The starting design is a 65-residue minibinder whose two helices, joined by a short loop, lie against a quinate/shikimate 5-dehydrogenase/glutamyl-tRNA reductase domain-containing protein from Paenibacillus. All structures and outcomes here are computational, predicted in silico by a model rather than measured.

The target, possibly a single domain of that protein: MMPMRERIDRCAAMAKASGKLSLAIVGSTANRNNPPFVIGPMKESDRFVGSSFITRDLEIFKEICAYADGKVDYLFVDIEAKTDPPFDFLAEAKACVKASKVKTYKGNDITAHACDLLISELVGDLAGKKVAIIGAGNIGSKVAVKLVERGADVYINRRDRNGELLASAINAMKTRYTSGTVYNASDPAEAARQADVLIGFTQGIPAITGAMISALNSNALIVDGGVGTLTEGAIAAAKSAGLSLFRLDVRIALPFVIDSILSTERFLTTVAGTFAADGKTYVAGGIIGSRGDIVVETIADLGTIVGIADGKGGILKYR

The starting binder: MLTFEEKVRQLYEQYLQALERLIEAGGFSGFNETDAIQAQRQLYQEYERQLRQIEREYEAEQRRR

In silico complex, binder last:
Amino acid sequence: MMPMRERIDRCAAMAKASGKLSLAIVGSTANRNNPPFVIGPMKESDRFVGSSFITRDLEIFKEICAYADGKVDYLFVDIEAKTDPPFDFLAEAKACVKASKVKTYKGNDITAHACDLLISELVGDLAGKKVAIIGAGNIGSKVAVKLVERGADVYINRRDRNGELLASAINAMKTRYTSGTVYNASDPAEAARQADVLIGFTQGIPAITGAMISALNSNALIVDGGVGTLTEGAIAAAKSAGLSLFRLDVRIALPFVIDSILSTERFLTTVAGTFAADGKTYVAGGIIGSRGDIVVETIADLGTIVGIADGKGGILKYR
Amino acid sequence: MLTFEEKVRQLYEQYLQALERLIEAGGFSGFNETDAIQAQRQLYQEYERQLRQIEREYEAEQRRR
């Protein structure tokens, strides 16, 4: 029996038994050290049960789509697909899937969100704290934006010469009320020196050394965001010093991101809309009406009037 | 005796059965993504090692005439 097929069947059965939506969630990998196919943990929220897979292989991706179609309510595919050779997950899913609904998600956004939430919960007030990010690629840069806006001073390190450009861009995009600053640190040891938080996003390259751990503030938090970003000596040093050492777990953010996508679809199919009858036009859910259109709270119930559209995207009051 | 094709197919079937047992034994709904990848990488690497051994044996047999 194909383990993928059994996993999808179990997911559908669990969802039916609990009155939840059933999903097949397909992520990507470009790492040739990973198998061409990985069965991930079953994902759950109050709203769904999701079978989870990671693949870099086009024929395996097609097999998942073909088997899942009509057996699950939704197929969720990673729009940031990271395969070698590359192929378009969304285009292939749309070509294969006829009965199930196809949705996209951004795997790197989930990882960045999970990292931000973990650090915020463990550290609390980040204002005035020093954060070092080793490996400021896509995920690391997204985390830098999130943490600087919490008031941290964020030191980014990356191999190429784009570190200054990235720091300048983030400092230009943050609000004028943000007290934190992003700095480029061309030397990862300089980034780590007296840091309160040290984060690794070097994708299996052990760039975080024991010397860097020894240079951290006492009580520092260390997060391995990319698996294998710390040397064995770094792990040993962190444990010997009694520092908090976490491997990032995307379960922190994945259910909430999936639920937000499902909620958006529900909003657009139940709350949002336009209805016209008896010379009147009703709008709801952010649809901008013409002047005189009746703005209602939900298109499903025309009796709850919010106001009258002003023709400029706003709502007229009495007068 | 098993043919080359039969040995390759049998090895793949054994790998799939081992994968199924790994998933069941792991209590899988409690694993994070990283643990799932690492456990399955080890299993896949052993499968690849054995596949290369079968291929080397077949190539050596073809050279002997």

On the binder's first helix, L19, I23 and F28 rest against target P3, I39 and R7 respectively, while E20 and E24 sit near the like-charged target E6. In the loop, the G30 backbone hydrogen-bonds to target R251, and N32 to target D249. The second helix forms salt bridges from E33 to target K43 and from D35 to target R247, then runs Q40, R41 and Y44 along the target's loop and strand from N33 to I39.

## Variant 1: positions 29 and 41

S29I+R41Y ranks lower than the starting design, which is kept. Binder position 29 makes no lasting contact either way. R41 lies against target N33 and hydrogen-bonds to N34; tyrosine touches N33 and P35 but gives up that bond. Binder G30 also loses its bond to target R251, and Q40 its packing against target I39. The lost hydrogen bonds are a plausible cost, though neither edit is isolated.

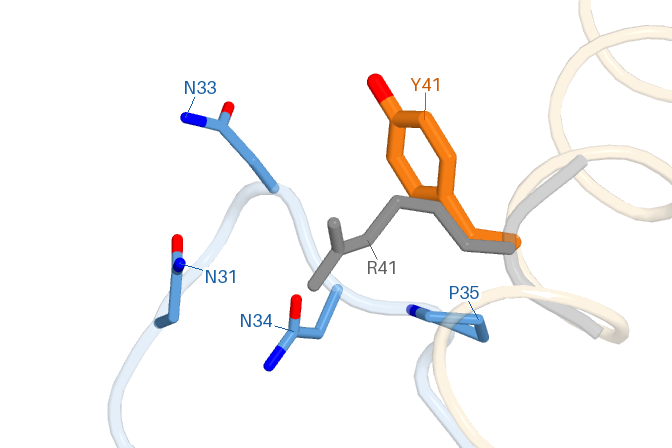
R41Y beside target N31, N33, N34 and P35, with the old side chain gray, the new one orange and target residues blue. Only one of the repeated predictions is pictured each time, with dashes for its possible hydrogen bonds; only those that persist from model to model count as bonds in the text.

## Variant 2: positions 16, 19, 41 and 44

With L16F+L19E+R41Y+Y44I, the design is far less likely to bind than the start, by the model, and cannot be placed reliably. Beforehand, binder L19 meets target P3, L16 grazes it, and Y44 covers target P35 and P36. A charge against one proline and the loss of a ring against the others could both hurt, as could replacing R41.

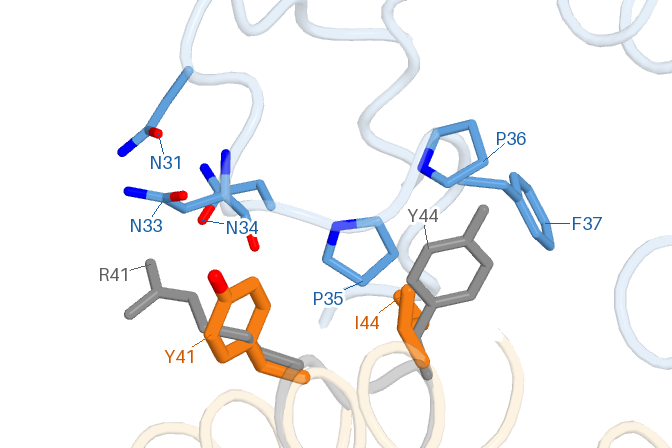
R41Y and Y44I, superimposed on the earlier pose, near target N33, N34, P35 and P36.

## Variant 3: positions 35 and 40

D35S+Q40R ranks far below the start. No trustworthy pose emerges, so only the old contacts offer clues. Serine cannot replace the salt bridge from binder D35 to target R247, and arginine may be too long to sit against target V38 and bond to the I39 backbone as Q40 does.

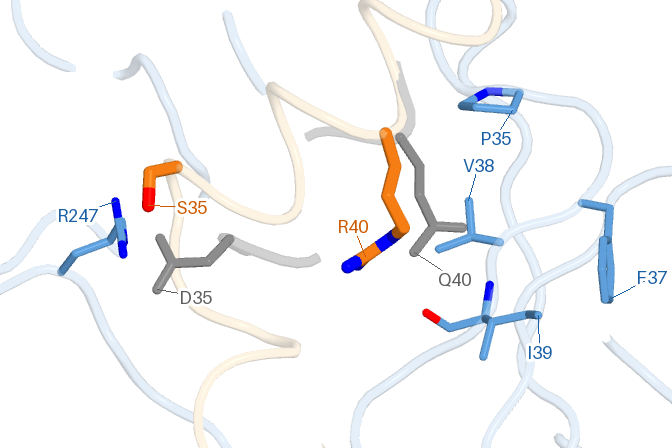
Q40R and D35S, overlaid on the earlier pose, with target V38, I39 and R247.

## Variant 4: positions 27 and 32

G27Q+N32S ranks higher than the start and becomes the best design so far. Where glycine had no steady partner, binder Q27 hydrogen-bonds to target R7 and the M42 backbone. Position 32 switches its hydrogen bond from target D249 to R247, and binder E24 gains a salt bridge to target R10. The added polar contacts probably outweigh Q40's lost packing against target I39, but either edit could be responsible.

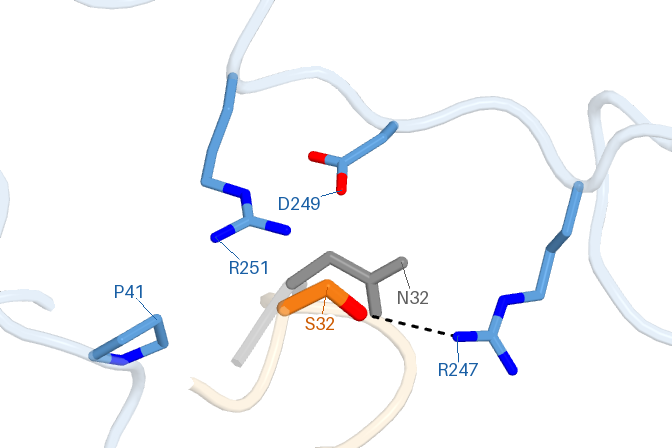
N32S among target P41, R247, D249 and R251.

## Variant 5: positions 23 and 26

Adding I23A+G26L lowers the ranking, and the pair is dropped. Binder A23 still touches target I39 and now meets R7 through a backbone hydrogen bond, while L26 only brushes both. Next door, binder Q27 trades its bonds to target R7 and the M42 backbone for one to R10. That rearrangement may be the cost, despite new contacts from binder L16 and L19.

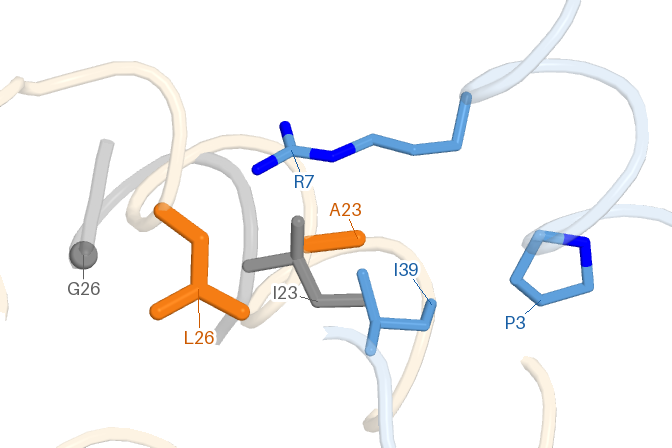
I23A and G26L near target P3, R7 and I39.

## Variant 6: positions 24, 27, 31 and 44

By the model, E24A+Q27L+F31T+Y44H is less likely to bind than the best design so far. Binder H44 still lies on target P35 and P36, and position 31 stays peripheral. The clearer losses are on the first helix: A24 cannot pair with target R10, and L27 cannot make glutamine's hydrogen bonds. Stripping these polar groups seems the likeliest explanation.

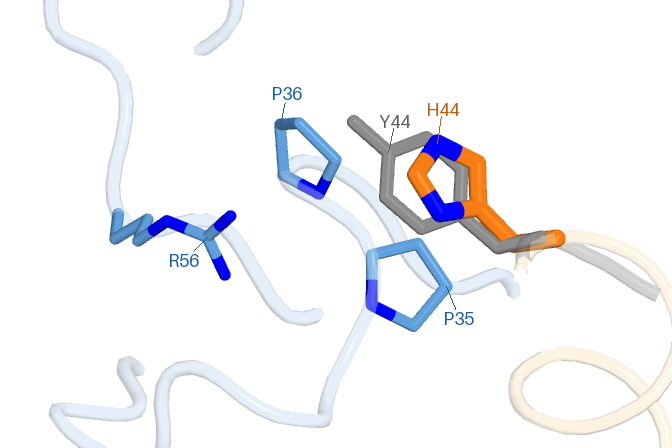
Y44H with target P35, P36 and R56.

## Variant 7: positions 31 and 40

F31W+Q40V ranks far lower, with no dependable placement. Binder F31 only skims target P41 and R251, though tryptophan might crowd them. Valine has no side-chain amide to bond to the target I39 backbone. Both replacements of binder Q40 accompany large drops, which suggests that bond matters, although neither comes alone.

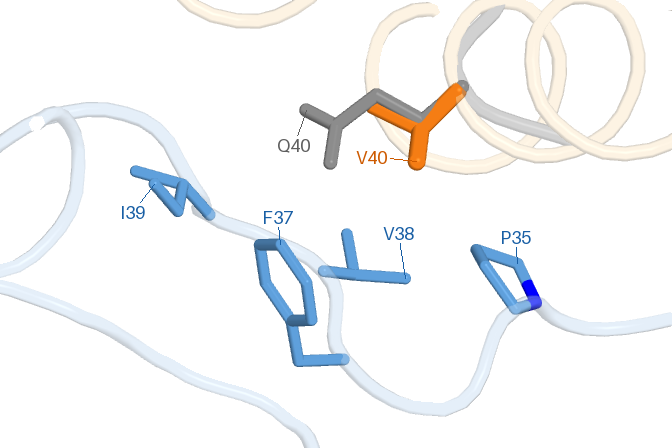
Q40V, set onto the earlier pose, beside target P35, F37, V38 and I39.

## Variant 8: positions 20 and 23

E20Q+I23A is more likely to bind, by the model, and both edits join G27Q+N32S. Binder Q20 settles against target P3, which glutamate only grazed, and removes a negative charge from the neighborhood of target E6. A23 gives up packing against target R7 but keeps I39. Binder L19 and Q40 now reach I39 too, and L16 meets target M1, perhaps because the helix seats more closely. Since I23A ranks lower when paired with G26L, its partner edit evidently matters.

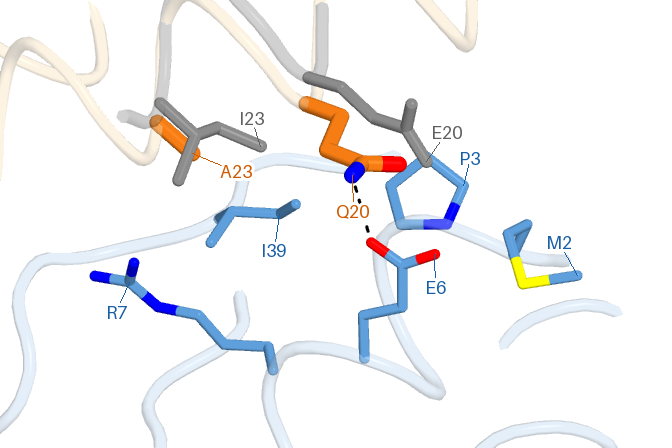
I23A and E20Q facing target P3, E6, R7 and I39.

## Variant 9: positions 23, 32, 33 and 36

A23Y+S32Y+E33Y+A36W falls far below the best design so far, and the model finds no convincing pose. Large rings replace small side chains facing target I39 and P41, and binder E33 surrenders the charge that paired with target K43. Crowding and the missing salt bridge are both reasonable suspects.

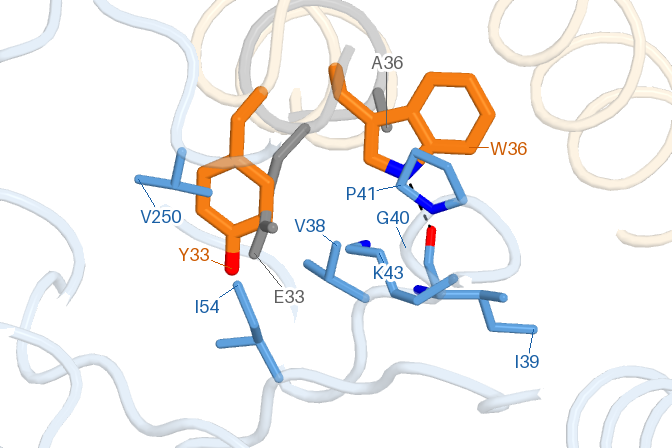
E33Y and A36W around target I39, P41, K43 and I54.

## Variant 10: positions 34 and 44

For T34E+Y44V, the ranking is far lower. Binder E34 keeps threonine's contacts with target V227 and R247, though it puts a charge beside the nonpolar valine. V44 reaches target P35 but no longer P36, and binder Q27 loses its bond to the target M42 backbone. A flat ring may suit the proline pair better than a short branched chain, but the edits cannot be separated.

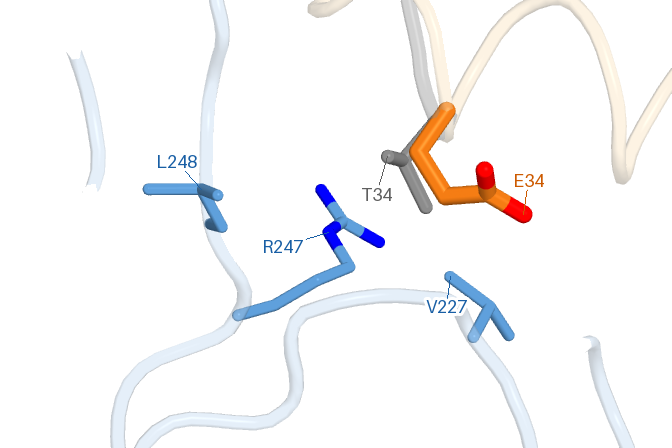
T34E next to target V227, R247 and L248.

## Variant 11: positions 12 and 32

Y12F+S32D is far less likely to bind, by the model. Binder position 12 loses only a faint contact with target M1. D32 gains a salt bridge to target R247 but also presses against the acidic D249. Binder T34 comes off R247, and Q27 loses its bond to target M42. Repulsion from D249 may outweigh the new pairing.

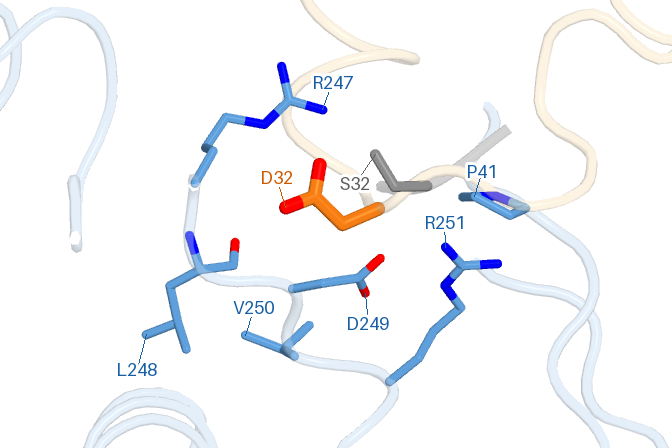
S32D amid target P41, R247, D249 and R251.

## Variant 12: positions 23 and 30

A23E+G30Q ranks far lower than the best design so far. Binder E23 pairs with target R7 but leaves I39; L19 loses target F37 and I39, and E24 its bridge to target R10. Q30 lacks glycine's backbone bond to target R251, possibly because the loop needs glycine's conformational freedom. The new salt bridge appears not to repay these losses.

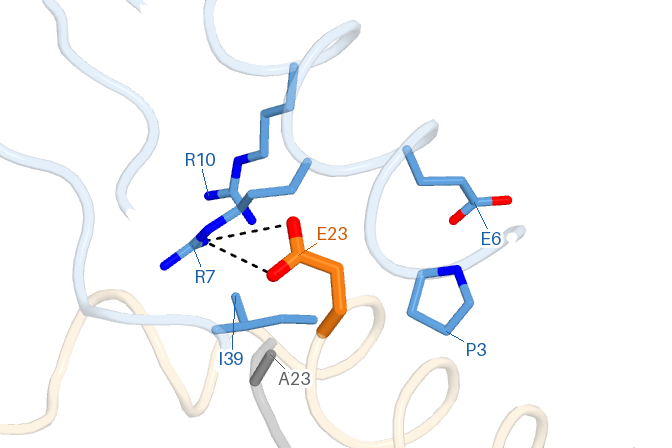
A23E with target E6, R7, R10 and I39.

## Variant 13: positions 27 and 37

Q27L+I37H leaves the design far less likely to bind, by the model. Binder L27 leans on target R10 and M42 without the bonds to R7 and the M42 backbone. H37 leaves target I54 to hydrogen-bond with N34, and binder E33 also slips off I54. Uncovering that hydrophobic residue and losing glutamine's bonds may both contribute.

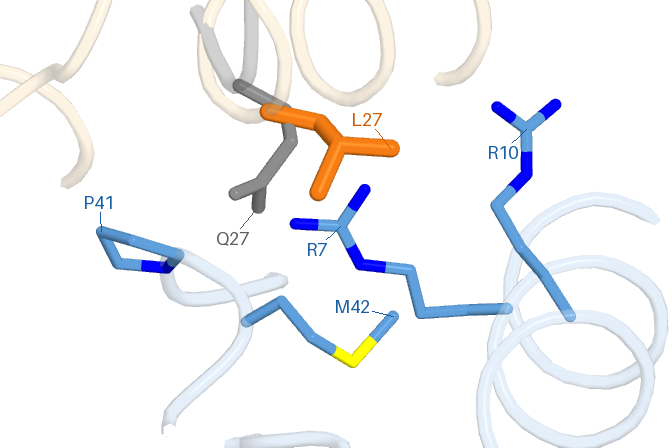
Q27L beside target R7, R10, P41 and M42.

## Variant 14: positions 17, 24, 38 and 45

Q17E+E24D+Q38L+Q45R ranks higher, and all four edits are kept. The shorter binder D24 bridges both target R7 and R10, where glutamate paired only with R10, although E6 remains close. L38 exchanges a hydrogen bond to target R247 for nonpolar contact with V227. Binder Q27 releases target R7, which the A23 backbone picks up. Positions 17 and 45 have no steady contacts, so D24 and L38 are the likelier contributors, though neither is tested alone.

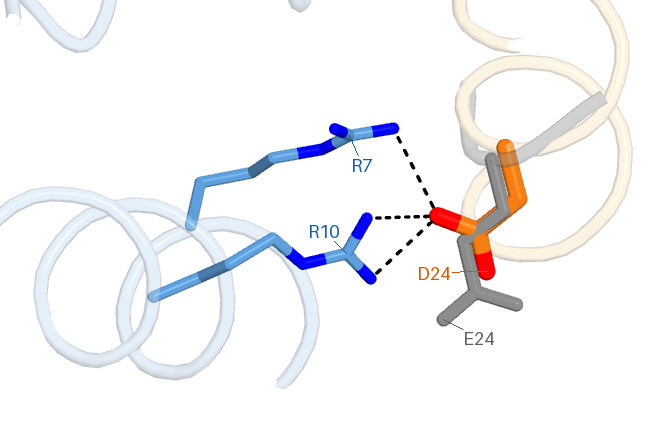
E24D with target R7 and R10.

## The best design and what the target wants

Variant 14 is the overall best, carrying Q17E+E20Q+I23A+E24D+G27Q+N32S+Q38L+Q45R. It ranks far higher than the start, and its interface is predicted with confidence.

Its sequence: MLTFEEKVRQLYEQYLEALQRLADAGQFSGFSETDAILAQRQLYREYERQLRQIEREYEAEQRRR

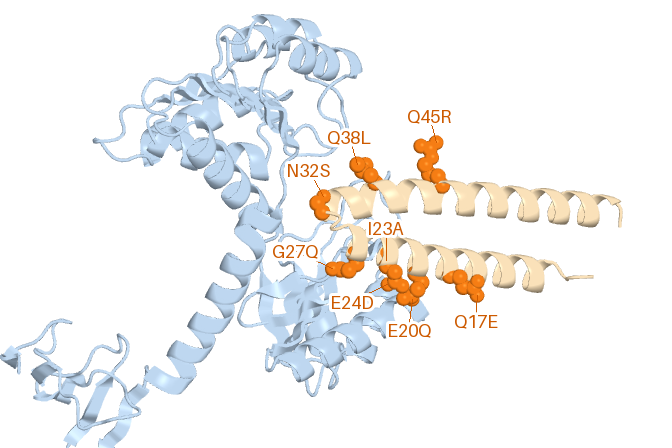
The whole final complex, with the target pale blue, the binder pale orange and side chains that differ from the start as orange spheres.

Because every variant combines edits, preferences at single positions are inferences. On the binder's first helix, the predictions favor leucines at 16 and 19 against target M1, P3, F37 and I39, and neutral Q20 together with small A23. They also favor an acid at 24 facing target R7 and R10, and glutamine at 27 bonding to the target M42 backbone. In the loop, they favor glycine at 30 and a small, uncharged polar residue at 32.

On the second helix, the favored pattern keeps acids at 33 and 35 for target K43 and R247, threonine at 34, and hydrophobic side chains at 37 and 38 for target I54 and V227. Binder Q40 bonds to the target I39 backbone, R41 bonds to target N34, and a ring at 44 covers target P35 and P36.

The predictions argue against replacing binder Q27, G30 or Q40, filling the small interface positions with aromatics, or putting acids at 23 and 32, where a new salt bridge comes with losses nearby.